An isoleucine on a loop, just past the end of a strand, lies where two helices of a 69-residue minibinder meet the target, a cupin-superfamily mannose-6-phosphate isomerase from Bacillota. Around it are strands bearing hydrophobic and amide side chains, and loops bearing glycines and charges. Every structure here, and every verdict on whether an edit strengthens, weakens or maintains binding, is computed rather than measured.

Target sequence: MNRMSDITDCGPEPFVVNIDKVTKQNQNYRTTLWTGKHLQLTLMSIPSGGDIGLEMHPDVDQFIRVEDGVGIVQMGSSKDKLDYQRNVDSQYAIFVPAGTWHNVINIGNRPLKVYTIYAPPHHPKGTVHATKQAAQKSHD

Starting binder: NEEEDFQEFFLWFLQELQKTGVEKGDKPDESVMSPRHKEIYKKYKGNPYFRKQKRNLAKIALRQAKLKQ

Modelled complex:
């Protein structure tokens, strides 16, 4: 059974999932998996040669966990000062405090599979972006 | 392995792109490479995926520089 087209946001109800499995199975650039009152988990698949894009969230802490693939995380106090840069791959956790400029870049030859927790929720519940371009055209 | 070599080289290359800032191309400056980075570059510069990632990093760095403007 292919569950990719059937993944829906299961929040705010109690929910248990193998996060590694669903993160690796996700084929969408972004899809929300569980949106509650205080936190939101999204799944992301970043294609080879792609990135999340340089951004800053003034009021949101963000946690990112790499389940598969190879990437570079950049973080800094401004667009011009991305002084914190690290290689990341499977099992790496990335903590992005509110107000921190950041990007995650896929430097491997396969999709970079991550999940992201926003606290508080950042995207509308049920958001699905098949591609980064769809995400950029959306107000989400 | 290939992934480790990519990690080593591309972290350095991205930092170099941001440091020099004005290079809009994807050709790294071999004169400032460490021996390790030269070894990786020589090994992979003809590899299609390595070339693609090199171009993509340069494109990402350029896009980020334009956001500063």
């Amino acid at each position: 059974m292919n569950r990719m087209s059937d993944i829906t946001d299961c929040g705010p109800e109690p929910f248990v999932v193998n996060i590694d499995k669903v993160t690796k199975q996700n084929q969408n650039y972004r899809t929300t998996l569980w949106t509650g009152k205080h936190l939101q988990l999204t799944l992301m698949s970043i294609p080879s040669g792609g990135d999340i894009g340089l951004e800053m969230h003034p009021d949101v802490d963000q946690f990112i966990r790499v389940e598969d693939g190879v990437g570079i995380v950049q973080m800094g106090s401004s667009k011009d000062k991305l002084d914190y840069q690290r290689n990341v791959d499977s099992q790496y956790a990335i903590f992005v405090p509110a107000g921190t400029w950041h990007n995650v870049i896929n430097i491997g030859n396969r999709p970079l599979k991550v999940y992201t927790i926003y606290a508080p929720p950042h995207h509308p519940k049920g958001t699905v972006h098949a591609t980064k371009q769809a995400a950029q055209k959306s107000h989400d | 392995n290939e992934e480790e070599d990519f990690q080593e080289f591309f972290l350095w290359f991205l930092q170099e792109l941001q440091k020099t800032g004005v290079e809009k191309g994807d050709k790294p400056d071999e004169s400032v490479m460490s021996p390790r980075h030269k070894e990786i570059y020589k090994k992979y510069k003809g590899n299609p995926y390595f070339r693609k990632q090199k171009r993509n990093l340069a494109k990402i760095a350029l896009r980020q520089a334009k956001l500063k403007q």

On the binder's first helix, Phe10 rests against that isoleucine, target Ile107, while Gln7, Leu11 and Leu14 cover target Val70, Ile72 and neighboring amides. The third helix runs from Tyr49, beside target Asn109, to Lys68, beside target Lys79 and Asp80. Each trial is made from and compared with the baseline, meaning the best design so far.

Trial 1 makes Gln64Thr and Leu67Glu, and the variant's predicted affinity is lower than the baseline's. On the third helix, Gln64 lies against target Leu54 and hydrogen-bonds to Asn103, whereas the shorter threonine hardly reaches the surface. Glu67 keeps the backbone hydrogen bond to target Lys79 and also rests against it. Lost reach at position 64 is the likelier cause, though the edits are not separated. Neither is kept.

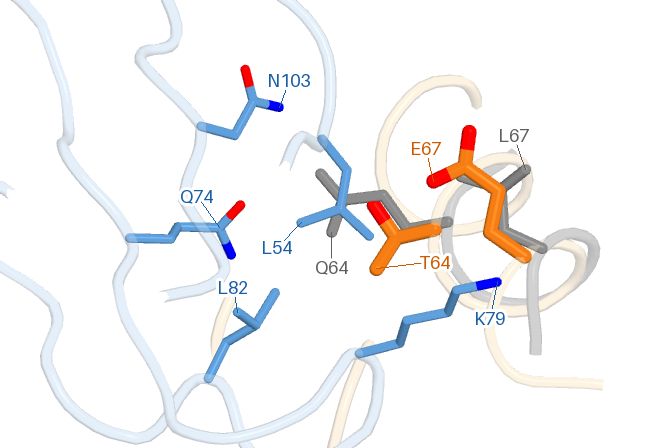
Gln64Thr and Leu67Glu, with old side chains in gray, new ones in orange, and target Leu54, Lys79 and Asn103 among the residues in blue. Here and below, any dashes link polar atoms that lie close in one sampled model; the description keeps to bonds found in a majority of the models.

With Leu11Gln and Arg63Glu in trial 2, the binder is expected to bind less tightly. Gln11 makes hydrogen bonds to target Asn87 and the Gln85 backbone but gives up leucine's contact with Ile72, and binder Gln7 loses its backbone bond to Asn87. Glu63 removes a like-charge pairing with target Lys132, along with the salt bridge to Asp51. Either exchange could be costly, and the baseline stands.

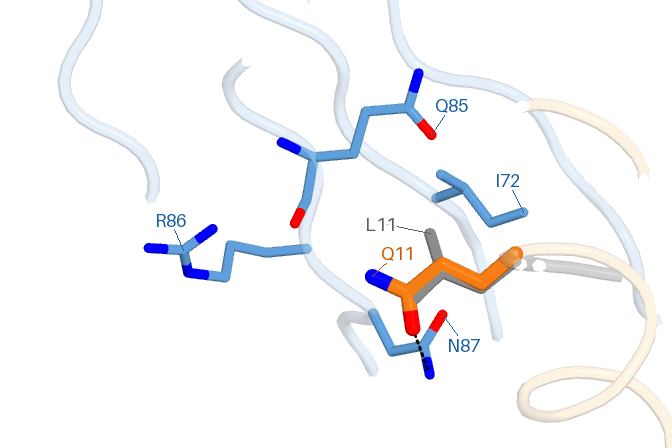
Leu11Gln beside target Ile72, Gln85 and Asn87.

Trial 3 pairs Gln15Phe with Leu67Phe, and little effect on affinity is expected. Position 15, on the first helix, only grazes target Gln85 with either side chain. Phe67 lays its ring against target Lys79 and Trp101 but lacks leucine's backbone bond to Lys79, perhaps an even trade. Neither edit is carried forward.

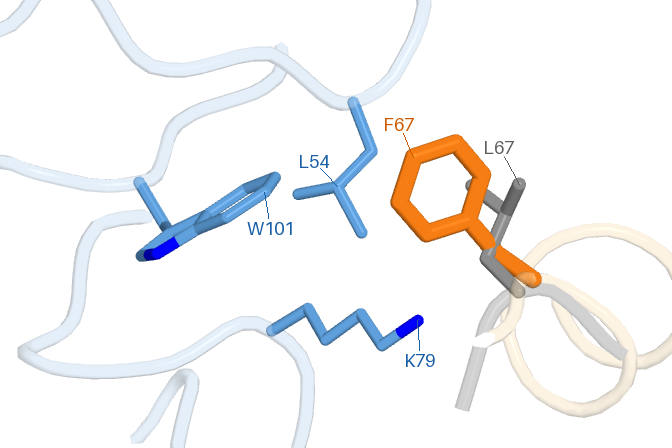
Leu67Phe with target Leu54, Lys79 and Trp101.

Trial 4 brings Glu2Asn and Lys68Ala, and all told this variant is predicted to bind more strongly. Position 2 has no lasting contact with the target before or after, and Ala68 sits against target Lys79 and Asp80 just as the lysine does. The contacts do not explain the gain. Both edits enter the baseline.

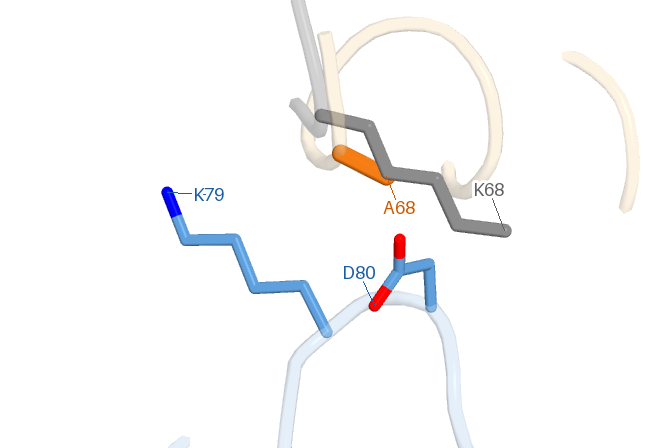
Lys68Ala next to target Lys79 and Asp80.

In trial 5, Glu3Arg and Leu14Phe seemingly leave the computed affinity about the same. Reversing the charge at position 3 swaps a salt bridge with target Arg110 for one with Asp89, so either sign finds a partner. Phe14 keeps leucine's contacts with target Ile72 and Gln74 and adds Ile105. The pair brings no net advantage and is set aside.

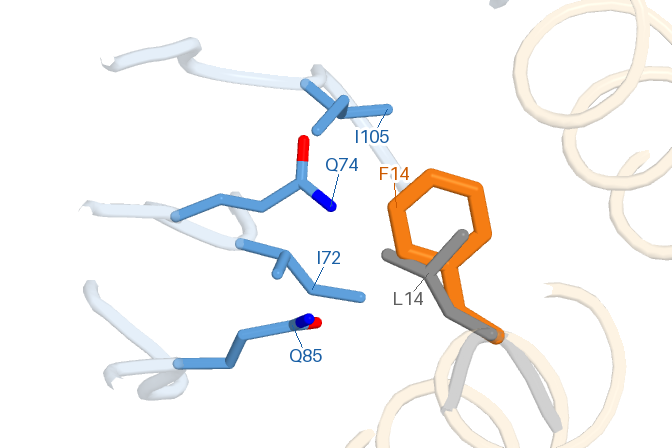
Leu14Phe among target Ile72, Gln74 and Ile105.

With Gln7Phe and Leu14Phe in trial 6, binding is expected to be far weaker. Gln7 lies on target Val70 and Asn87, with a backbone hydrogen bond to Asn87 and another bond to Asp89. Phe7 touches Val70 and Ile107 but makes neither bond, and Phe14 now meets target Ile72 and Ile105 without Gln74. Since Leu14Phe is tolerated in trial 5, suspicion falls on the loss of the amide at position 7. The baseline is unchanged.

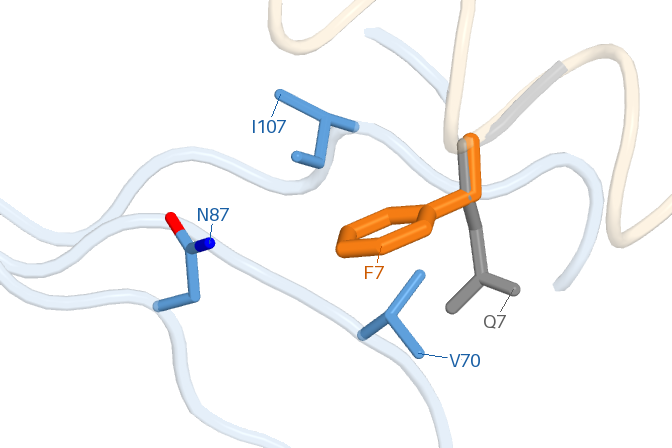
Gln7Phe near target Val70, Asn87 and Ile107, with the old binder laid onto the new pose.

Trial 7 combines Asn2Glu with Leu11Arg, and the predicted effect on affinity is detrimental. Position 2, restored to its starting residue, still has no settled partner. Of leucine's contacts with target Ile72, Gln85 and Asn87, Arg11 retains only the last, and binder Glu3 loses its salt bridge to target Arg110. A charged side chain probably suits Ile72 poorly, although the reversal at position 2 may contribute. Both edits are dropped.

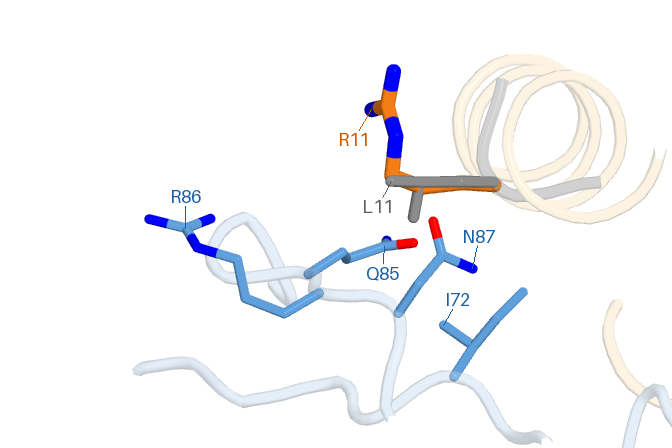
Leu11Arg with target Ile72, Gln85, Arg86 and Asn87.

Trial 8 makes Phe10Val and Tyr49Thr, and overall the variant is modelled as binding far more weakly. In the baseline, Tyr49 lies along target Gly108 and Asn109 and hydrogen-bonds to the backbone from Ile107 to Asn109, while threonine merely brushes Asn109. Val10 still touches target Ile107, but with a smaller side chain, and binder Glu3 and Gln7 also lose contacts. Removing two rings plausibly leaves this loop poorly covered. Neither edit is kept.

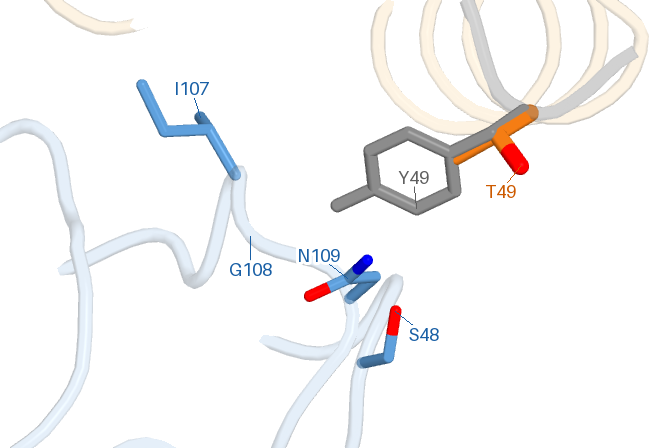
Tyr49Thr beside target Ile107, Gly108 and Asn109.

For Gln15Arg and Leu67Met in trial 9, predicted affinity appears much the same as the baseline's. Arg15 reaches the backbone of target Gln85 with a hydrogen bond that glutamine lacks, but brings its charge close to Arg86, which may cancel the benefit. The flexible Met67 preserves the backbone bond to target Lys79 and adds contact with Leu54. The baseline stays.

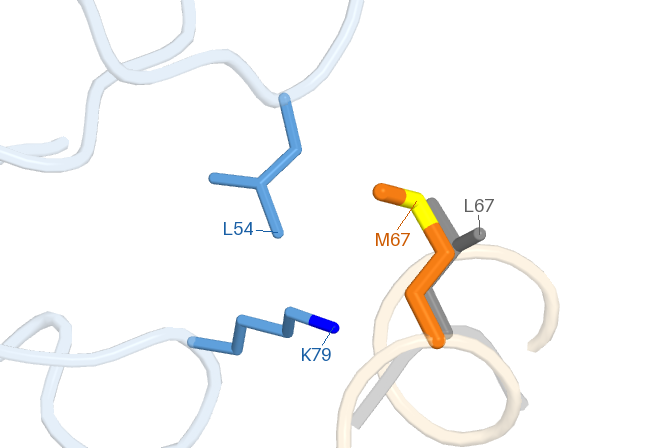
Leu67Met near target Leu54 and Lys79.

With Leu14Met and Asn56Ser in trial 10, the binder is expected to bind about as tightly. Position 14 shifts from target Ile72 and Gln74 to Ile105, so it still has a hydrophobic partner. On the third helix, Ser56 rests on target Gly49 as asparagine does. Binder Gln64 loses its bond to target Asn103 without evident net cost. Neither edit is adopted.

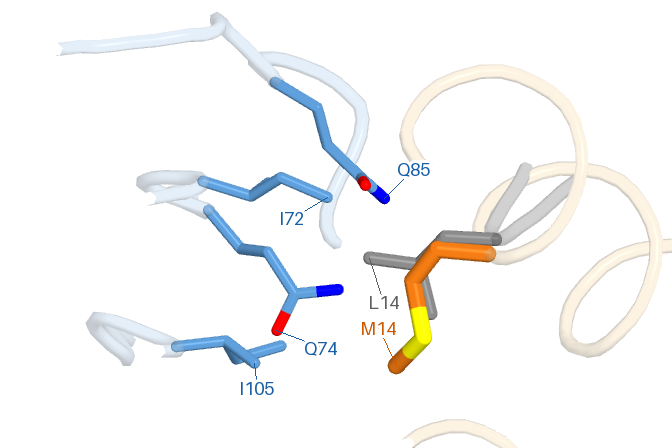
Leu14Met with target Ile72, Gln74 and Ile105.

Trial 11 introduces Leu11Trp and Gln53Trp, with a strongly detrimental effect on predicted affinity. Trp11 keeps target Ile72 but loses Gln85 and Asn87. On the third helix, Trp53 leans on target Ser48 and Gly108, where glutamine makes hydrogen bonds. Binder Gln7, Leu14 and Gln64 lose contacts too, suggesting that the bulky rings disturb the seating of both helices. Both edits are discarded.

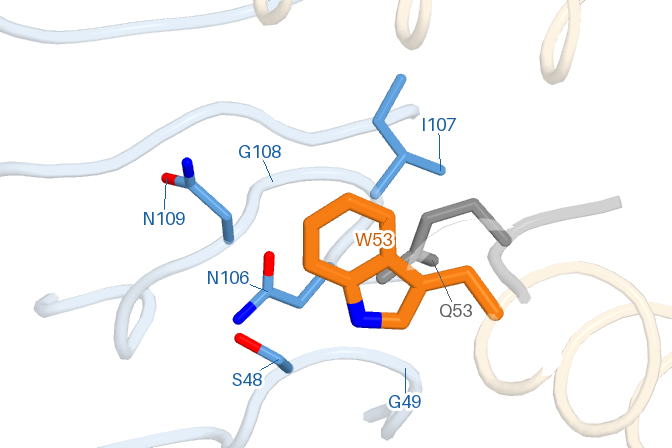
Gln53Trp among target Ser48, Ile107 and Gly108.

Trial 12 makes Tyr49Phe and Lys54Leu, and on balance the variant is predicted to bind more strongly. Without the hydroxyl, Phe49 makes no bonds to the target backbone, yet its ring stays on Gly108 and Asn109. Binder position 54 has no steady contact in either form. Nearby, binder Gln53 trades its contacts with target Ser48, Ile107 and Gly108 for a bond to the Ile107 backbone. These contacts do not account for the gain, which could come from either edit, perhaps through the binder's own fold. Both join the baseline.

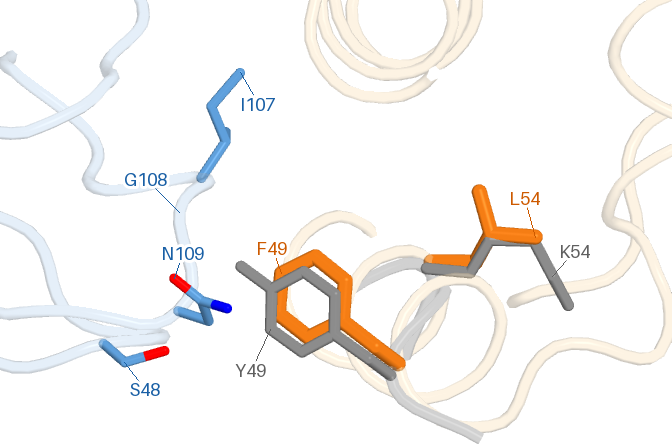
Tyr49Phe and Lys54Leu, with target Ser48, Ile107, Gly108 and Asn109.

In trial 13, Asn56Tyr and Gln64Tyr seemingly lower the computed affinity. Tyr56 extends asparagine's contact with target Gly49 to Gly50 and adds hydrogen bonds to Gly49 and Asp51. Tyr64 bonds to target Asp51 and the Leu54 backbone, but abandons the bonds to Gln74 and Asn103 that Gln64 makes in this baseline. The amide may simply fit those strands better than a ring does, despite the new bonds elsewhere. The edits are not retained.

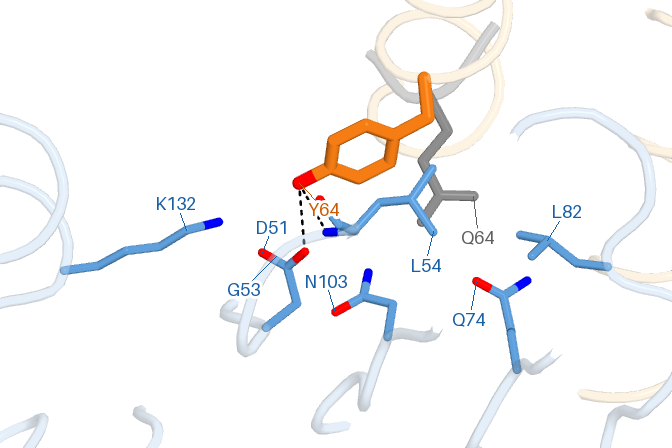
Gln64Tyr with target Asp51, Leu54, Gln74 and Asn103.

With Phe10Lys and Leu11Ala in trial 14, the binder is expected to bind far less tightly. It cannot be placed on the target with confidence, so there are no new contacts to describe. In the baseline, Phe10 covers target Ile107 and Leu11 covers Ile72, Gln85 and Asn87. A charge and a lone methyl group presumably leave too little hydrophobic surface to seat the first helix. The baseline holds.

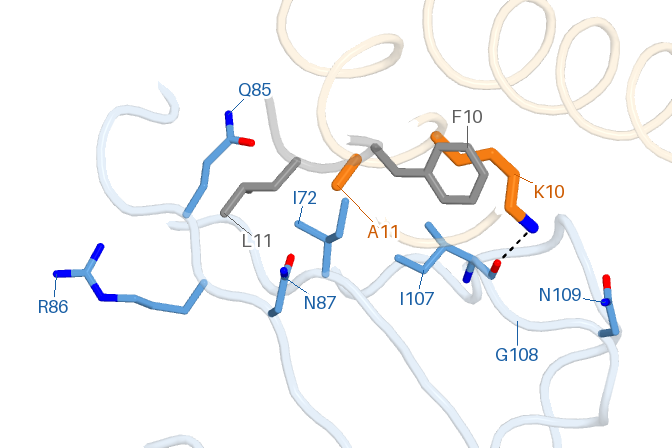
Phe10Lys and Leu11Ala, with target Ile72, Gln85, Asn87 and Ile107.

Trial 15 pairs Glu3Lys with Lys24Gly, and the expected effect on affinity is beneficial. Glu3 touches target Val70 and pairs with Arg110, whereas Lys3 forms a salt bridge with Asp89. Position 24, in a binder loop, has no stable target contact either way, and binder Leu14 gains target Ile105. Arginine makes the same bridge in trial 5 without a net gain, so the bridge alone is an uncertain explanation. Both edits are carried forward.

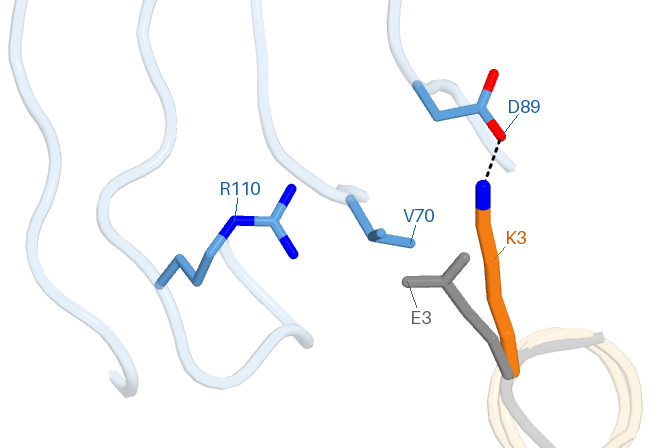
Glu3Lys near target Val70, Asp89 and Arg110.

Trial 16 brings Gln18Asp and Leu57Phe, and all told the variant is predicted to bind more weakly. On the first helix, Asp18 exchanges glutamine's bond to target Gln85 for contact with Leu82 and a bond to its backbone. On the third, Phe57 presses on target Ile105 and Ile107, which leucine only skims in this baseline. Meanwhile binder Lys3 loses its bridge to target Asp89 and Gln7 loses its hold on Asn87, so the local gains may come at the first helix's expense. Neither edit is kept.

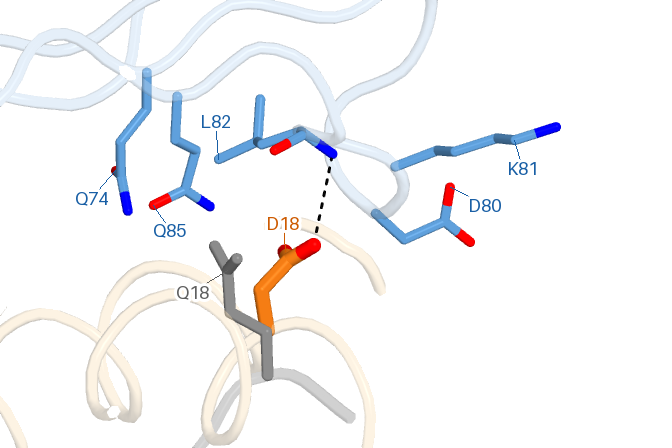
Gln18Asp beside target Leu82 and Gln85.

For Phe10Tyr and Gln64Thr in trial 17, modelled affinity appears lower than the baseline's. Tyr10 stays on target Ile107 as phenylalanine does. Thr64 again falls short, giving up close contact with target Leu54 and the bonds to Gln74 and Asn103, while binder Gln18 and Leu67 pick up target Leu82 and Leu54 respectively. The echo of trial 1 points toward position 64, though Gln64Thr is never tested alone. Both edits are dropped.

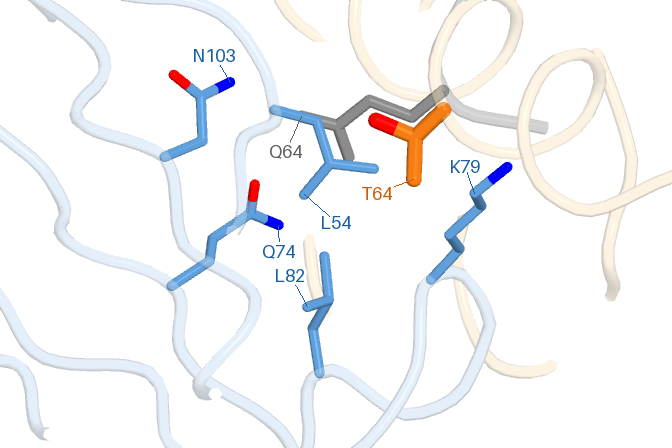
Gln64Thr with target Leu54, Gln74 and Asn103.

The best design overall is the trial 15 variant, carrying Glu2Asn, Glu3Lys, Lys24Gly, Tyr49Phe, Lys54Leu and Lys68Ala. It is predicted to bind far better than the start, and its interface is modelled with confidence.

Final binder: NNKEDFQEFFLWFLQELQKTGVEGGDKPDESVMSPRHKEIYKKYKGNPFFRKQLRNLAKIALRQAKLAQ

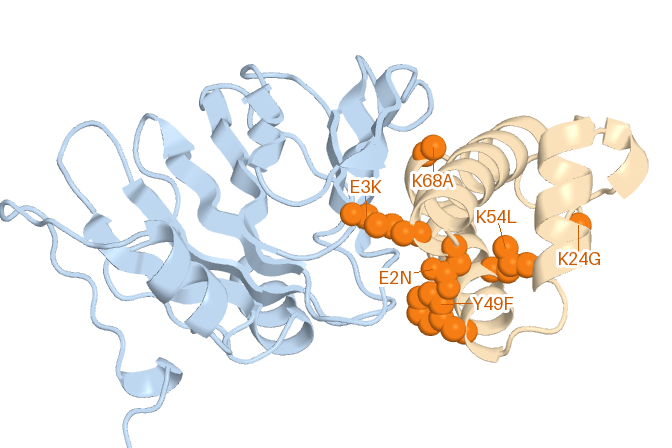
The whole final complex, with the target in pale blue, the binder in pale orange and the side chains that differ from the start as orange spheres.

The predictions favor a first helix with a hydrophobic center and polar flanks: a ring at position 10 over target Ile107, leucine at 11 over Ile72, and glutamines at 7 and 18 to bond with Asn87 and Gln85. Position 14 accepts leucine, methionine or phenylalanine, and lysine at 3 can pair with target Asp89. On the third helix they favor phenylalanine at 49 against target Gly108 and Asn109, glutamine at 53 beside the same loop, arginine at 63 opposite Asp51, and glutamine at 64 reaching Gln74 and Asn103. Binder positions 15 and 67 tolerate some variety, and alanine suffices at 68. Positions away from the interface deserve attention too, since every improving pair includes one.

Because the edits come in pairs, these preferences are inferences. With that caution, the predictions weigh against polar, charged, tiny or very bulky residues at binder position 11, against removing the rings at 10 and 49, against shortening the side chain at 64, and against putting aromatic rings in place of the glutamines at 7, 53 and 64, even where a ring adds contacts.